Edits to an antibody Fv against a DUF2188 protein

The target was a DUF2188 domain-containing protein, possibly just one domain of it.

Target sequence: MSIDRIVFTVTRHEGQWAVEQDGRYFAHSREKEEAKAAANRHARAAQDEGRACQVRVLGEHGFLNG

Starting Fv: VH: QVQLQQWGAGLLKPSETLSLTCAVYGVSLSDSIWYWIRQPPGKGLEWIGEIVANGDANYNPSLKSRVTISVDTSKNQFSLKLSSVTAADTAVYYCARSDDDKSDTDSEAFDIWGQGTMVTVSS VL: DIQMTQSPSSLSASVGDRVTITCRASQSVSSYLNWYQQKPGKAPKLLIYAASSLQSGVPSRFSGSGSGTDFTLTISSLQPEDFATYYCQQSGSTPWTFGQGTKLEIK

Structure prediction before any mutation:
Amino acid sequence: MSIDRIVFTVTRHEGQWAVEQDGRYFAHSREKEEAKAAANRHARAAQDEGRACQVRVLGEHGFLNG
Amino acid sequence: QVQLQQWGAGLLKPSETLSLTCAVYGVSLSDSIWYWIRQPPGKGLEWIGEIVANGDANYNPSLKSRVTISVDTSKNQFSLKLSSVTAADTAVYYCARSDDDKSDTDSEAFDIWGQGTMVTVSS
Amino acid sequence: DIQMTQSPSSLSASVGDRVTITCRASQSVSSYLNWYQQKPGKAPKLLIYAASSLQSGVPSRFSGSGSGTDFTLTISSLQPEDFATYYCQQSGSTPWTFGQGTKLEIK
Repeated sequence: MSIDRIVFTVTRHEGQWAVEQDGRYFAHSREKEEAKAAANRHARAAQDEGRACQVRVLGEHGFLNG
Repeated sequence: QVQLQQWGAGLLKPSETLSLTCAVYGVSLSDSIWYWIRQPPGKGLEWIGEIVANGDANYNPSLKSRVTISVDTSKNQFSLKLSSVTAADTAVYYCARSDDDKSDTDSEAFDIWGQGTMVTVSS
Repeated sequence: DIQMTQSPSSLSASVGDRVTITCRASQSVSSYLNWYQQKPGKAPKLLIYAASSLQSGVPSRFSGSGSGTDFTLTISSLQPEDFATYYCQQSGSTPWTFGQGTKLEIK
């Protein structure tokens, strides 16, 4: 079990938006907001289990989250 | 202030590999999805493929066996290789981006384009 | 692949005319439809995204409408700088595809 935080990344995979975790992709959607929602749901579930986690979204560091 | 500048060899012989580079100014490669699009003389536009900064790429199935798109994050550049060219690959090649930081407009619309590179494959 | 068919392939018009160009998709693309203007020797310029949203910096005489399979680009009062070729492009599913273009010429 890693002591590093779990990272969920909303990015592109196979021409769609998807959530990436540890090299695995899931929650593929045409809609970016649906993939973001899925990443947030998984992060909340991990936090409820006492796990540290982070959500990262393509294009939303520095420009949008400030 | 986002700008794309592209370069590469414009005259090729059949069977050679087309190689083009696009430099990105004003934003990081991590900020957007990056594209290659081509336009044969007097014809319409064809999407070649796309890439994001982590190297994940997706290609037009019609070209997938011959195309590679790559990133060089240290130089803030992305590139196109198209192998085994023929006269049918003669076109103007463009790099482009879509602005995907607006969640309600994720339209894969190409809002910024490079200047274009004419590539001629001799018959 | 989703095939995009534009009509007409070319047209002639005068400054001040109202111009309508249509784009038909072979299957529904919802509202994932973009319009571009291209002048000779230049890269395309985005005009309209998401069927009807006007790109920043584009004059308001350009408008887009439609959803599903049938889309329209309208220029309400043609200006001299609007003579160009216009393309639609769908982004509903990969591969992203373009219409064959509509050439708008001065009468």

The site comprised target strand residues T11, R12, H13, W17 and Y25, loop residues E14, G15, R30, E31 and L58 to E60, and helix residues K32, E33, K36 and H61. HC and LC mark the antibody's heavy and light chains, each numbered sequentially. All structures were modeled, so every effect on binding is a prediction rather than a measurement.

Candidate 1. HC K102T replaced a CDR-H3 lysine that had no consistent contact with the target. It ranked far lower than the starting design. No reliable complex emerged, and the original contacts did not explain why.

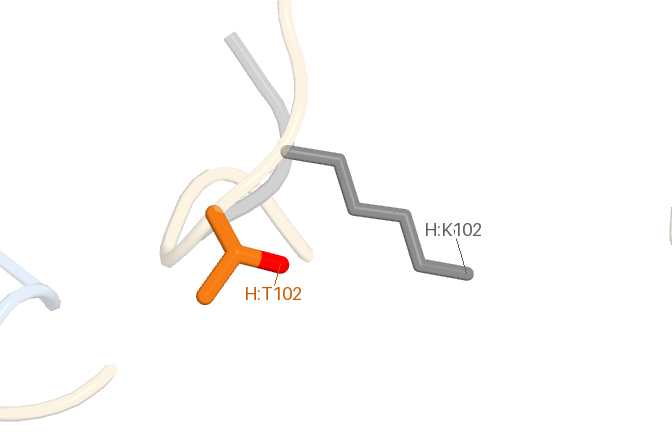
HC K102T, with the old side chain gray and the new one orange; target residues, blue in the close-ups, are too distant to appear here. Only one of the repeated predictions is pictured each time, with dashes for its possible hydrogen bonds; the text follows the consensus of the predictions, so the two can differ.

Candidate 2. HC N58Y+D100Q+K102T combined that edit with two others. In CDR-H2, HC N58 lay against target G15, while in CDR-H3, HC D100 rested on target W17 and hydrogen-bonded through its backbone to target K32. Predicted affinity increased, and all three edits were carried forward. The tyrosine added contact with target E14, and the glutamine with target L58. Broader packing may have helped, since the threonine still made no lasting contact.

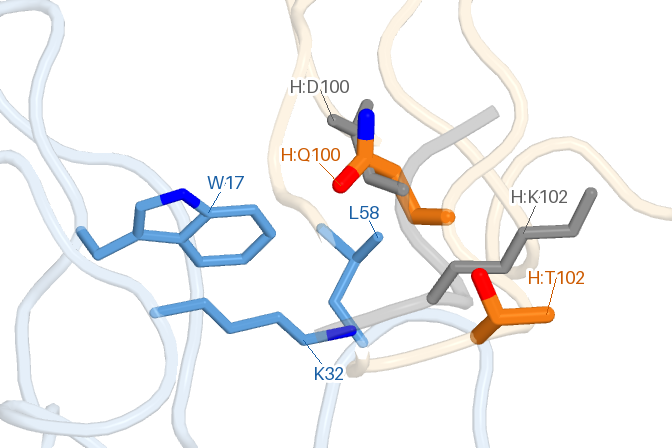
HC D100Q+K102T with target W17, K32 and L58.

Candidate 3. HC I33W enlarged a CDR-H1 residue nestled against target R12 and W17. The edit was computed to be strongly unfavorable relative to the best design so far. The complex could not be modeled with confidence, possibly because an indole was too bulky for the space isoleucine filled.

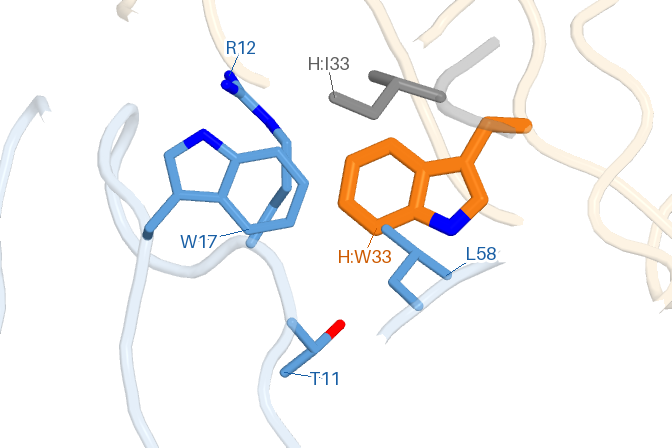
HC I33W with target T11, R12, W17 and L58.

Candidate 4. HC D101S removed a CDR-H3 carboxylate that only grazed target G59. This ranked higher and became the best design so far. The serine brushed target G59 and E60, and neighboring HC Q100 gained a hydrogen bond to target K32. Shedding a negative charge near target E60 may have let the loop settle better.

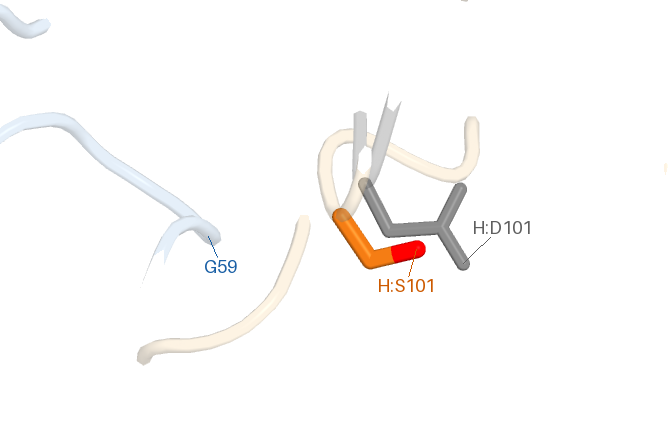
HC D101S beside target G59.

Candidate 5. HC E50M+S101G and LC S91Q altered a CDR-H2 salt bridge to target R12, the light touch on target G59 and E60, and a CDR-L3 residue whose backbone bonded to target R30. Predicted affinity decreased sharply, with no dependable binding arrangement. Methionine cannot balance an arginine's charge, making the salt bridge a likely cause, though the edits were not separated.

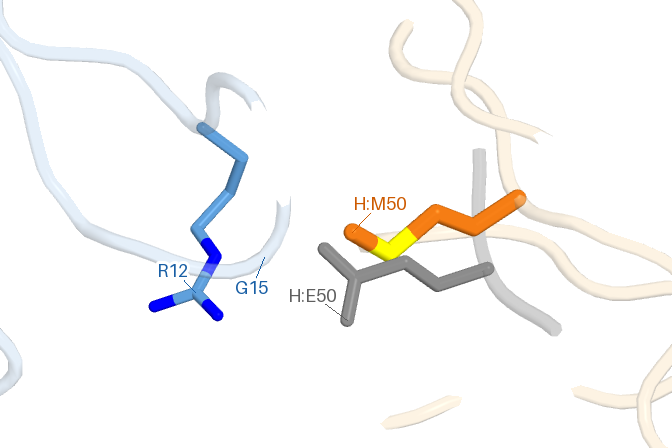
HC E50M with target R12 and G15.

Candidate 6. The edits were HC D31N+V52T+E108S. HC D31 hydrogen-bonded to target H61, HC V52 sat against target R12 and L58, and HC E108, in CDR-H3, formed salt bridges with target R12 and R30. The candidate ranked much lower. The threonine kept valine's contacts, but the asparagine lost the histidine bond and the serine offered only a hydrogen bond to target R12. Hydrogen bonds from HC Q100 and D106 to target K32 also disappeared. Leaving the arginines without their shared acid probably contributed.

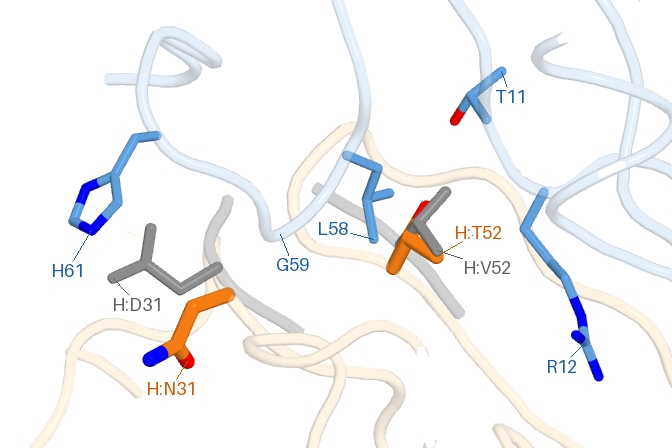
HC V52T+D31N with target T11, R12, L58, G59 and H61.

Candidate 7. HC S32W+S101N+S103H enlarged serines at the fringe of the interface, which skimmed target L58, target G59 and E60, and target E33, K36 and E60, respectively. The set was computed to be very unfavorable. Neither ring found a stable partner, and the asparagine only grazed target G59. Contact with target L58 shifted from HC V52 and Q100 to HC I33, and HC Q100 lost a bond to target K32, suggesting that the added bulk displaced the loops.

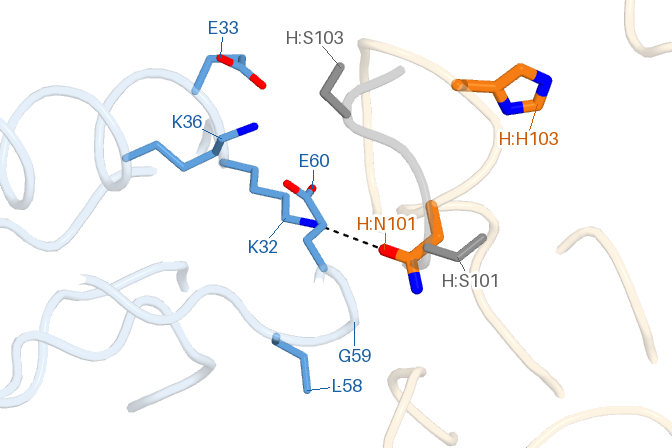
HC S101N+S103H with target K32, E33, K36, L58, G59 and E60.

Candidate 8. HC Q100D+S101D+E108S restored two original aspartates and removed the glutamate bridging target R12 and R30. HC Q100 had engaged target W17, L58 and K32, with HC S101 near target G59 and E60. A large decrease in predicted affinity followed. All three new residues made only marginal contact, so lost packing and lost charge pairing may both have mattered.

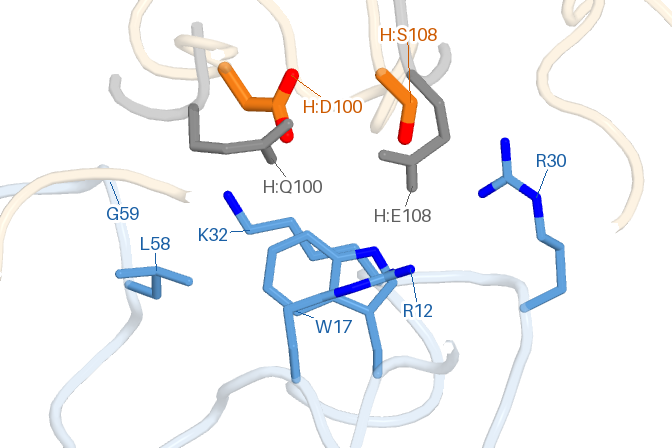
HC Q100D+E108S with target R12, W17, R30, K32, L58 and G59.

Candidate 9. HC S30D+D106E+E108T changed a CDR-H1 serine skirting target L58 and G59, along with two CDR-H3 acids. HC D106 paired with target R30 and hydrogen-bonded to target W17 and the K32 backbone, while HC E108 bridged target R12 and R30. It ranked far lower. The new aspartate stayed peripheral, the threonine merely brushed target R12, and the longer glutamate kept only an unfavorable closeness to target E31. Retaining the charge at HC 106 apparently could not preserve this network.

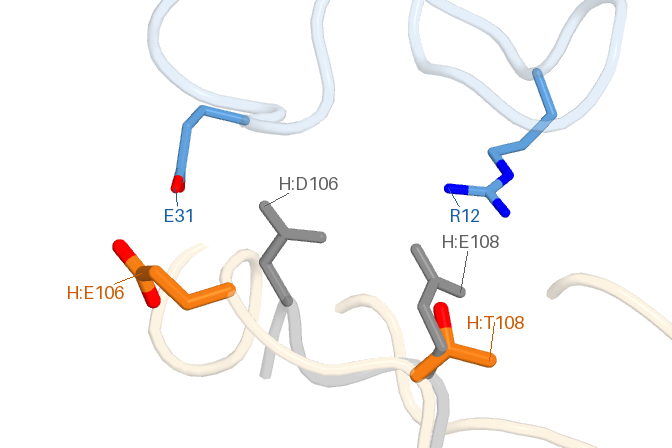
HC D106E+E108T with target R12 and E31, the old binder superimposed on the new pose.

Candidate 10. HC Q100D+S103L+D106V edited the glutamine on target W17, L58 and K32, the serine near the target helix, and the aspartate bonded to target W17, R30 and K32. Predicted affinity decreased. HC D100 lacked the target L58 contact and one bond to target K32, and neither hydrophobic residue engaged. New hydrogen bonds elsewhere, including HC D56 to target Y25, seemingly did not compensate.

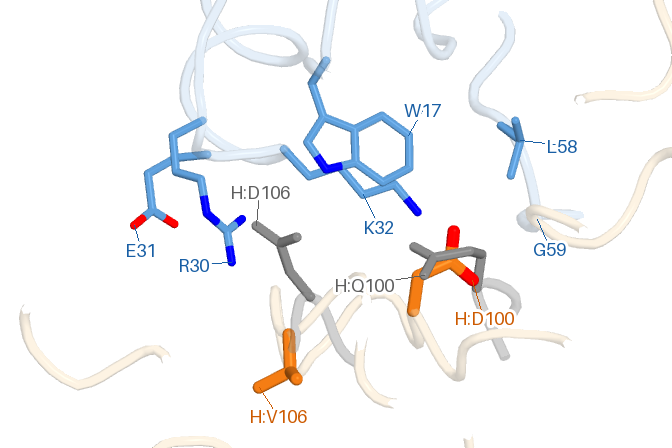
HC Q100D+D106V with target W17, R30, E31, K32, L58 and G59.

Candidate 11. LC Y32A removed a CDR-L1 ring that leaned on target R30 and hydrogen-bonded to target E31. The edit was computed to be unfavorable. Alanine reached neither residue, and HC D106 lost its bonds to target W17, R30 and K32. The tyrosine may have held the arginine in position for the heavy chain as well.

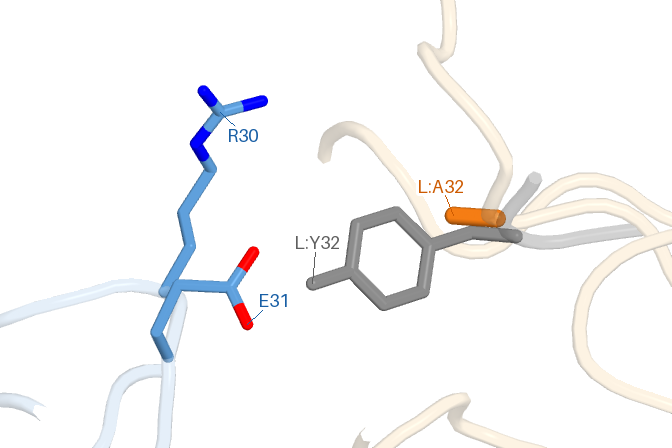
LC Y32A with target R30 and E31.

Candidate 12. HC S107T and LC G92E+W96Y changed CDR-H3 and CDR-L3 residues that all lightly touched target R30, the tryptophan also grazing target R12. The combination ranked higher and was kept. LC Y96 hydrogen-bonded to target R12, while the other two stayed marginal. HC E108 gained a bond to target W17, and LC T94 one to the target G15 backbone, although HC D106 no longer showed its earlier bonds. The new hydroxyl was a plausible contributor, but was never tested alone.

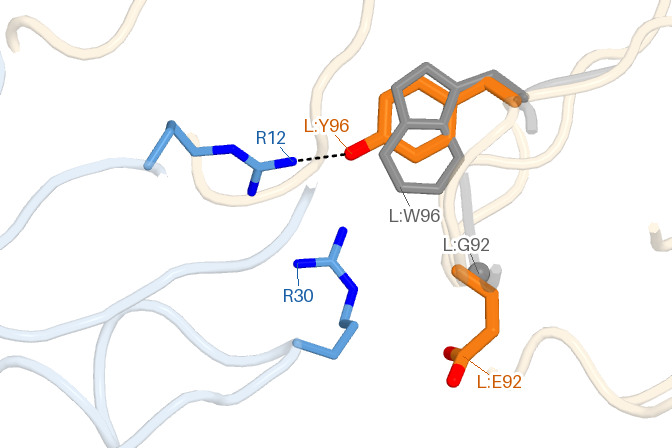
LC W96Y+G92E with target R12 and R30.

Candidate 13. HC S32N+D106F and LC T94I replaced a serine grazing target L58, an aspartate near the like-charged target E31, and the threonine bonded to target G15. Predicted affinity decreased steeply. The asparagine remained marginal, the phenylalanine bonded to target R30 through its backbone, and the isoleucine touched target G15 without a hydrogen bond. Losing the threonine hydroxyl may have contributed, but hardly explained so large a drop.

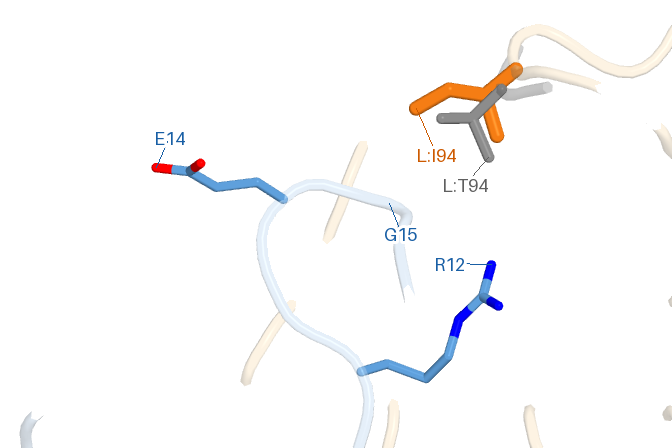
LC T94I with target R12, E14 and G15.

Candidate 14. HC S103D placed an acid where serine skimmed target E33, K36 and E60. The ranking was essentially unchanged, and the edit was not kept. The aspartate found no regular partner, perhaps because the nearby glutamates offset any attraction to the lysine.

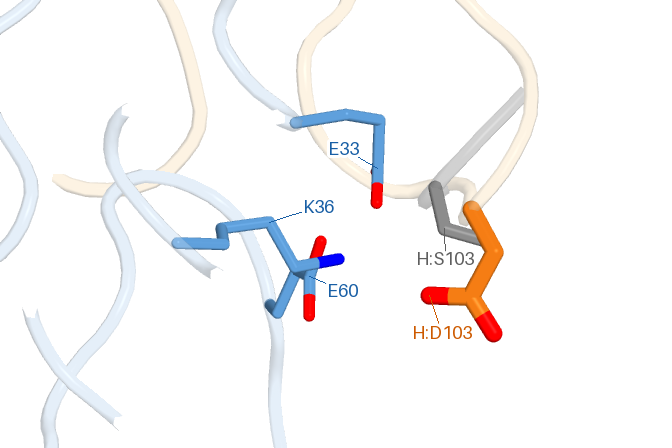
HC S103D with target E33, K36 and E60.

Candidate 15. HC Y58A+T107V and LC E92Y replaced the ring covering target E14 and G15 and two residues at the edge of target R30. The set was computed to be about neutral and was not adopted. The alanine kept only faint contact, the valine had none, and LC T94 lost its bond to target G15. LC Y92 now lay against target R30, possibly balancing those losses.

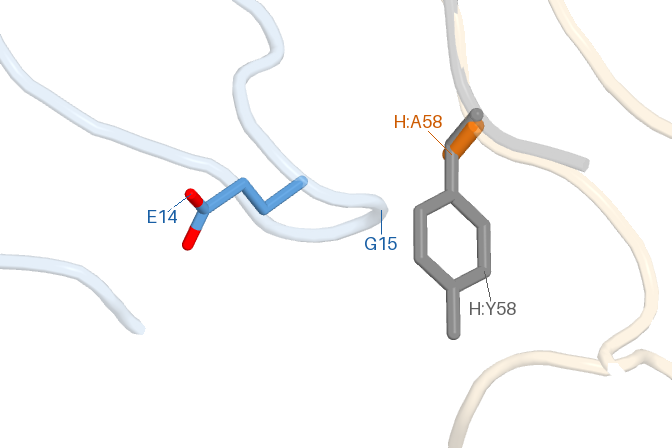
HC Y58A with target E14 and G15.

Candidate 16. HC D31E lengthened an acid that by now only brushed target L58, G59 and H61. Predicted affinity stayed about level, so the aspartate remained. The glutamate still grazed target L58 and G59, consistent with a loosely engaged position.

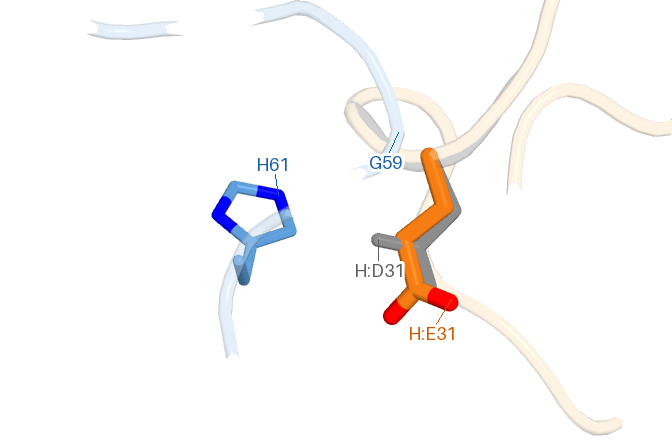
HC D31E with target G59 and H61.

Candidate 17. HC E50A and LC Y32R+Y96R replaced the salt bridge to target R12, the tyrosine on target R30 and E31, and the tyrosine bonded to target R12. It ranked far lower, and no trustworthy complex was obtained. Removing an acid while adding arginines opposite the target's own probably created repulsion.

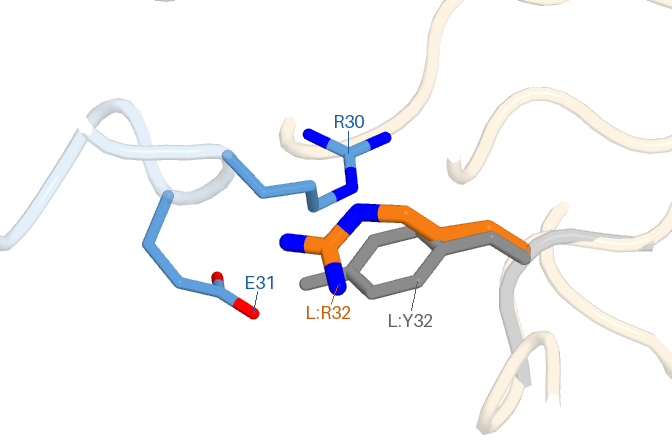
LC Y32R with target R30 and E31, the variant superimposed on the earlier design's pose.

The overall best was candidate 12, carrying HC N58Y+D100Q+D101S+K102T+S107T and LC G92E+W96Y. It ranked far higher than the start, with a confidently modeled interface.

Final Fv: VH: QVQLQQWGAGLLKPSETLSLTCAVYGVSLSDSIWYWIRQPPGKGLEWIGEIVANGDAYYNPSLKSRVTISVDTSKNQFSLKLSSVTAADTAVYYCARSDQSTSDTDTEAFDIWGQGTMVTVSS VL: DIQMTQSPSSLSASVGDRVTITCRASQSVSSYLNWYQQKPGKAPKLLIYAASSLQSGVPSRFSGSGSGTDFTLTISSLQPEDFATYYCQQSESTPYTFGQGTKLEIK

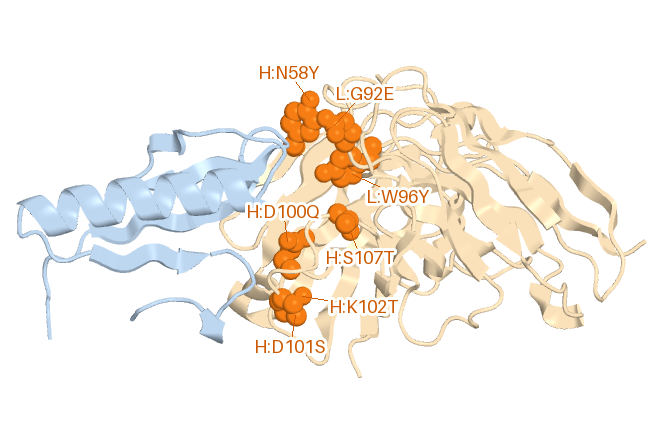
The final complex, with the target pale blue, the binder pale orange and the side chains that differ from the start as orange spheres.

The predictions favored acids and tyrosines around target R12 and R30. In the final model, HC E50 and LC Y96 held target R12, while HC E108, LC Y32 and the LC S91 backbone held target R30. Every candidate lacking either glutamate ranked far lower, though always alongside other edits. Around target R12, W17 and L58, the models favored compact hydrophobic residues at HC 33 and 52, with a glutamine at HC 100 that also bonded to target K32. A small neutral residue suited HC 101, and the hydroxyl of LC T94 suited the target G15 backbone. HC Y58 covered target E14 and G15 but appeared replaceable, and HC 31 and 103 tolerated the acids tried.

The predictions argued against a bulky ring at HC 33 and against stripping the ring from LC 32. Less directly, they disfavored replacing HC D106, crowding the peripheral serines with large residues, and placing positive charge opposite the target's arginines.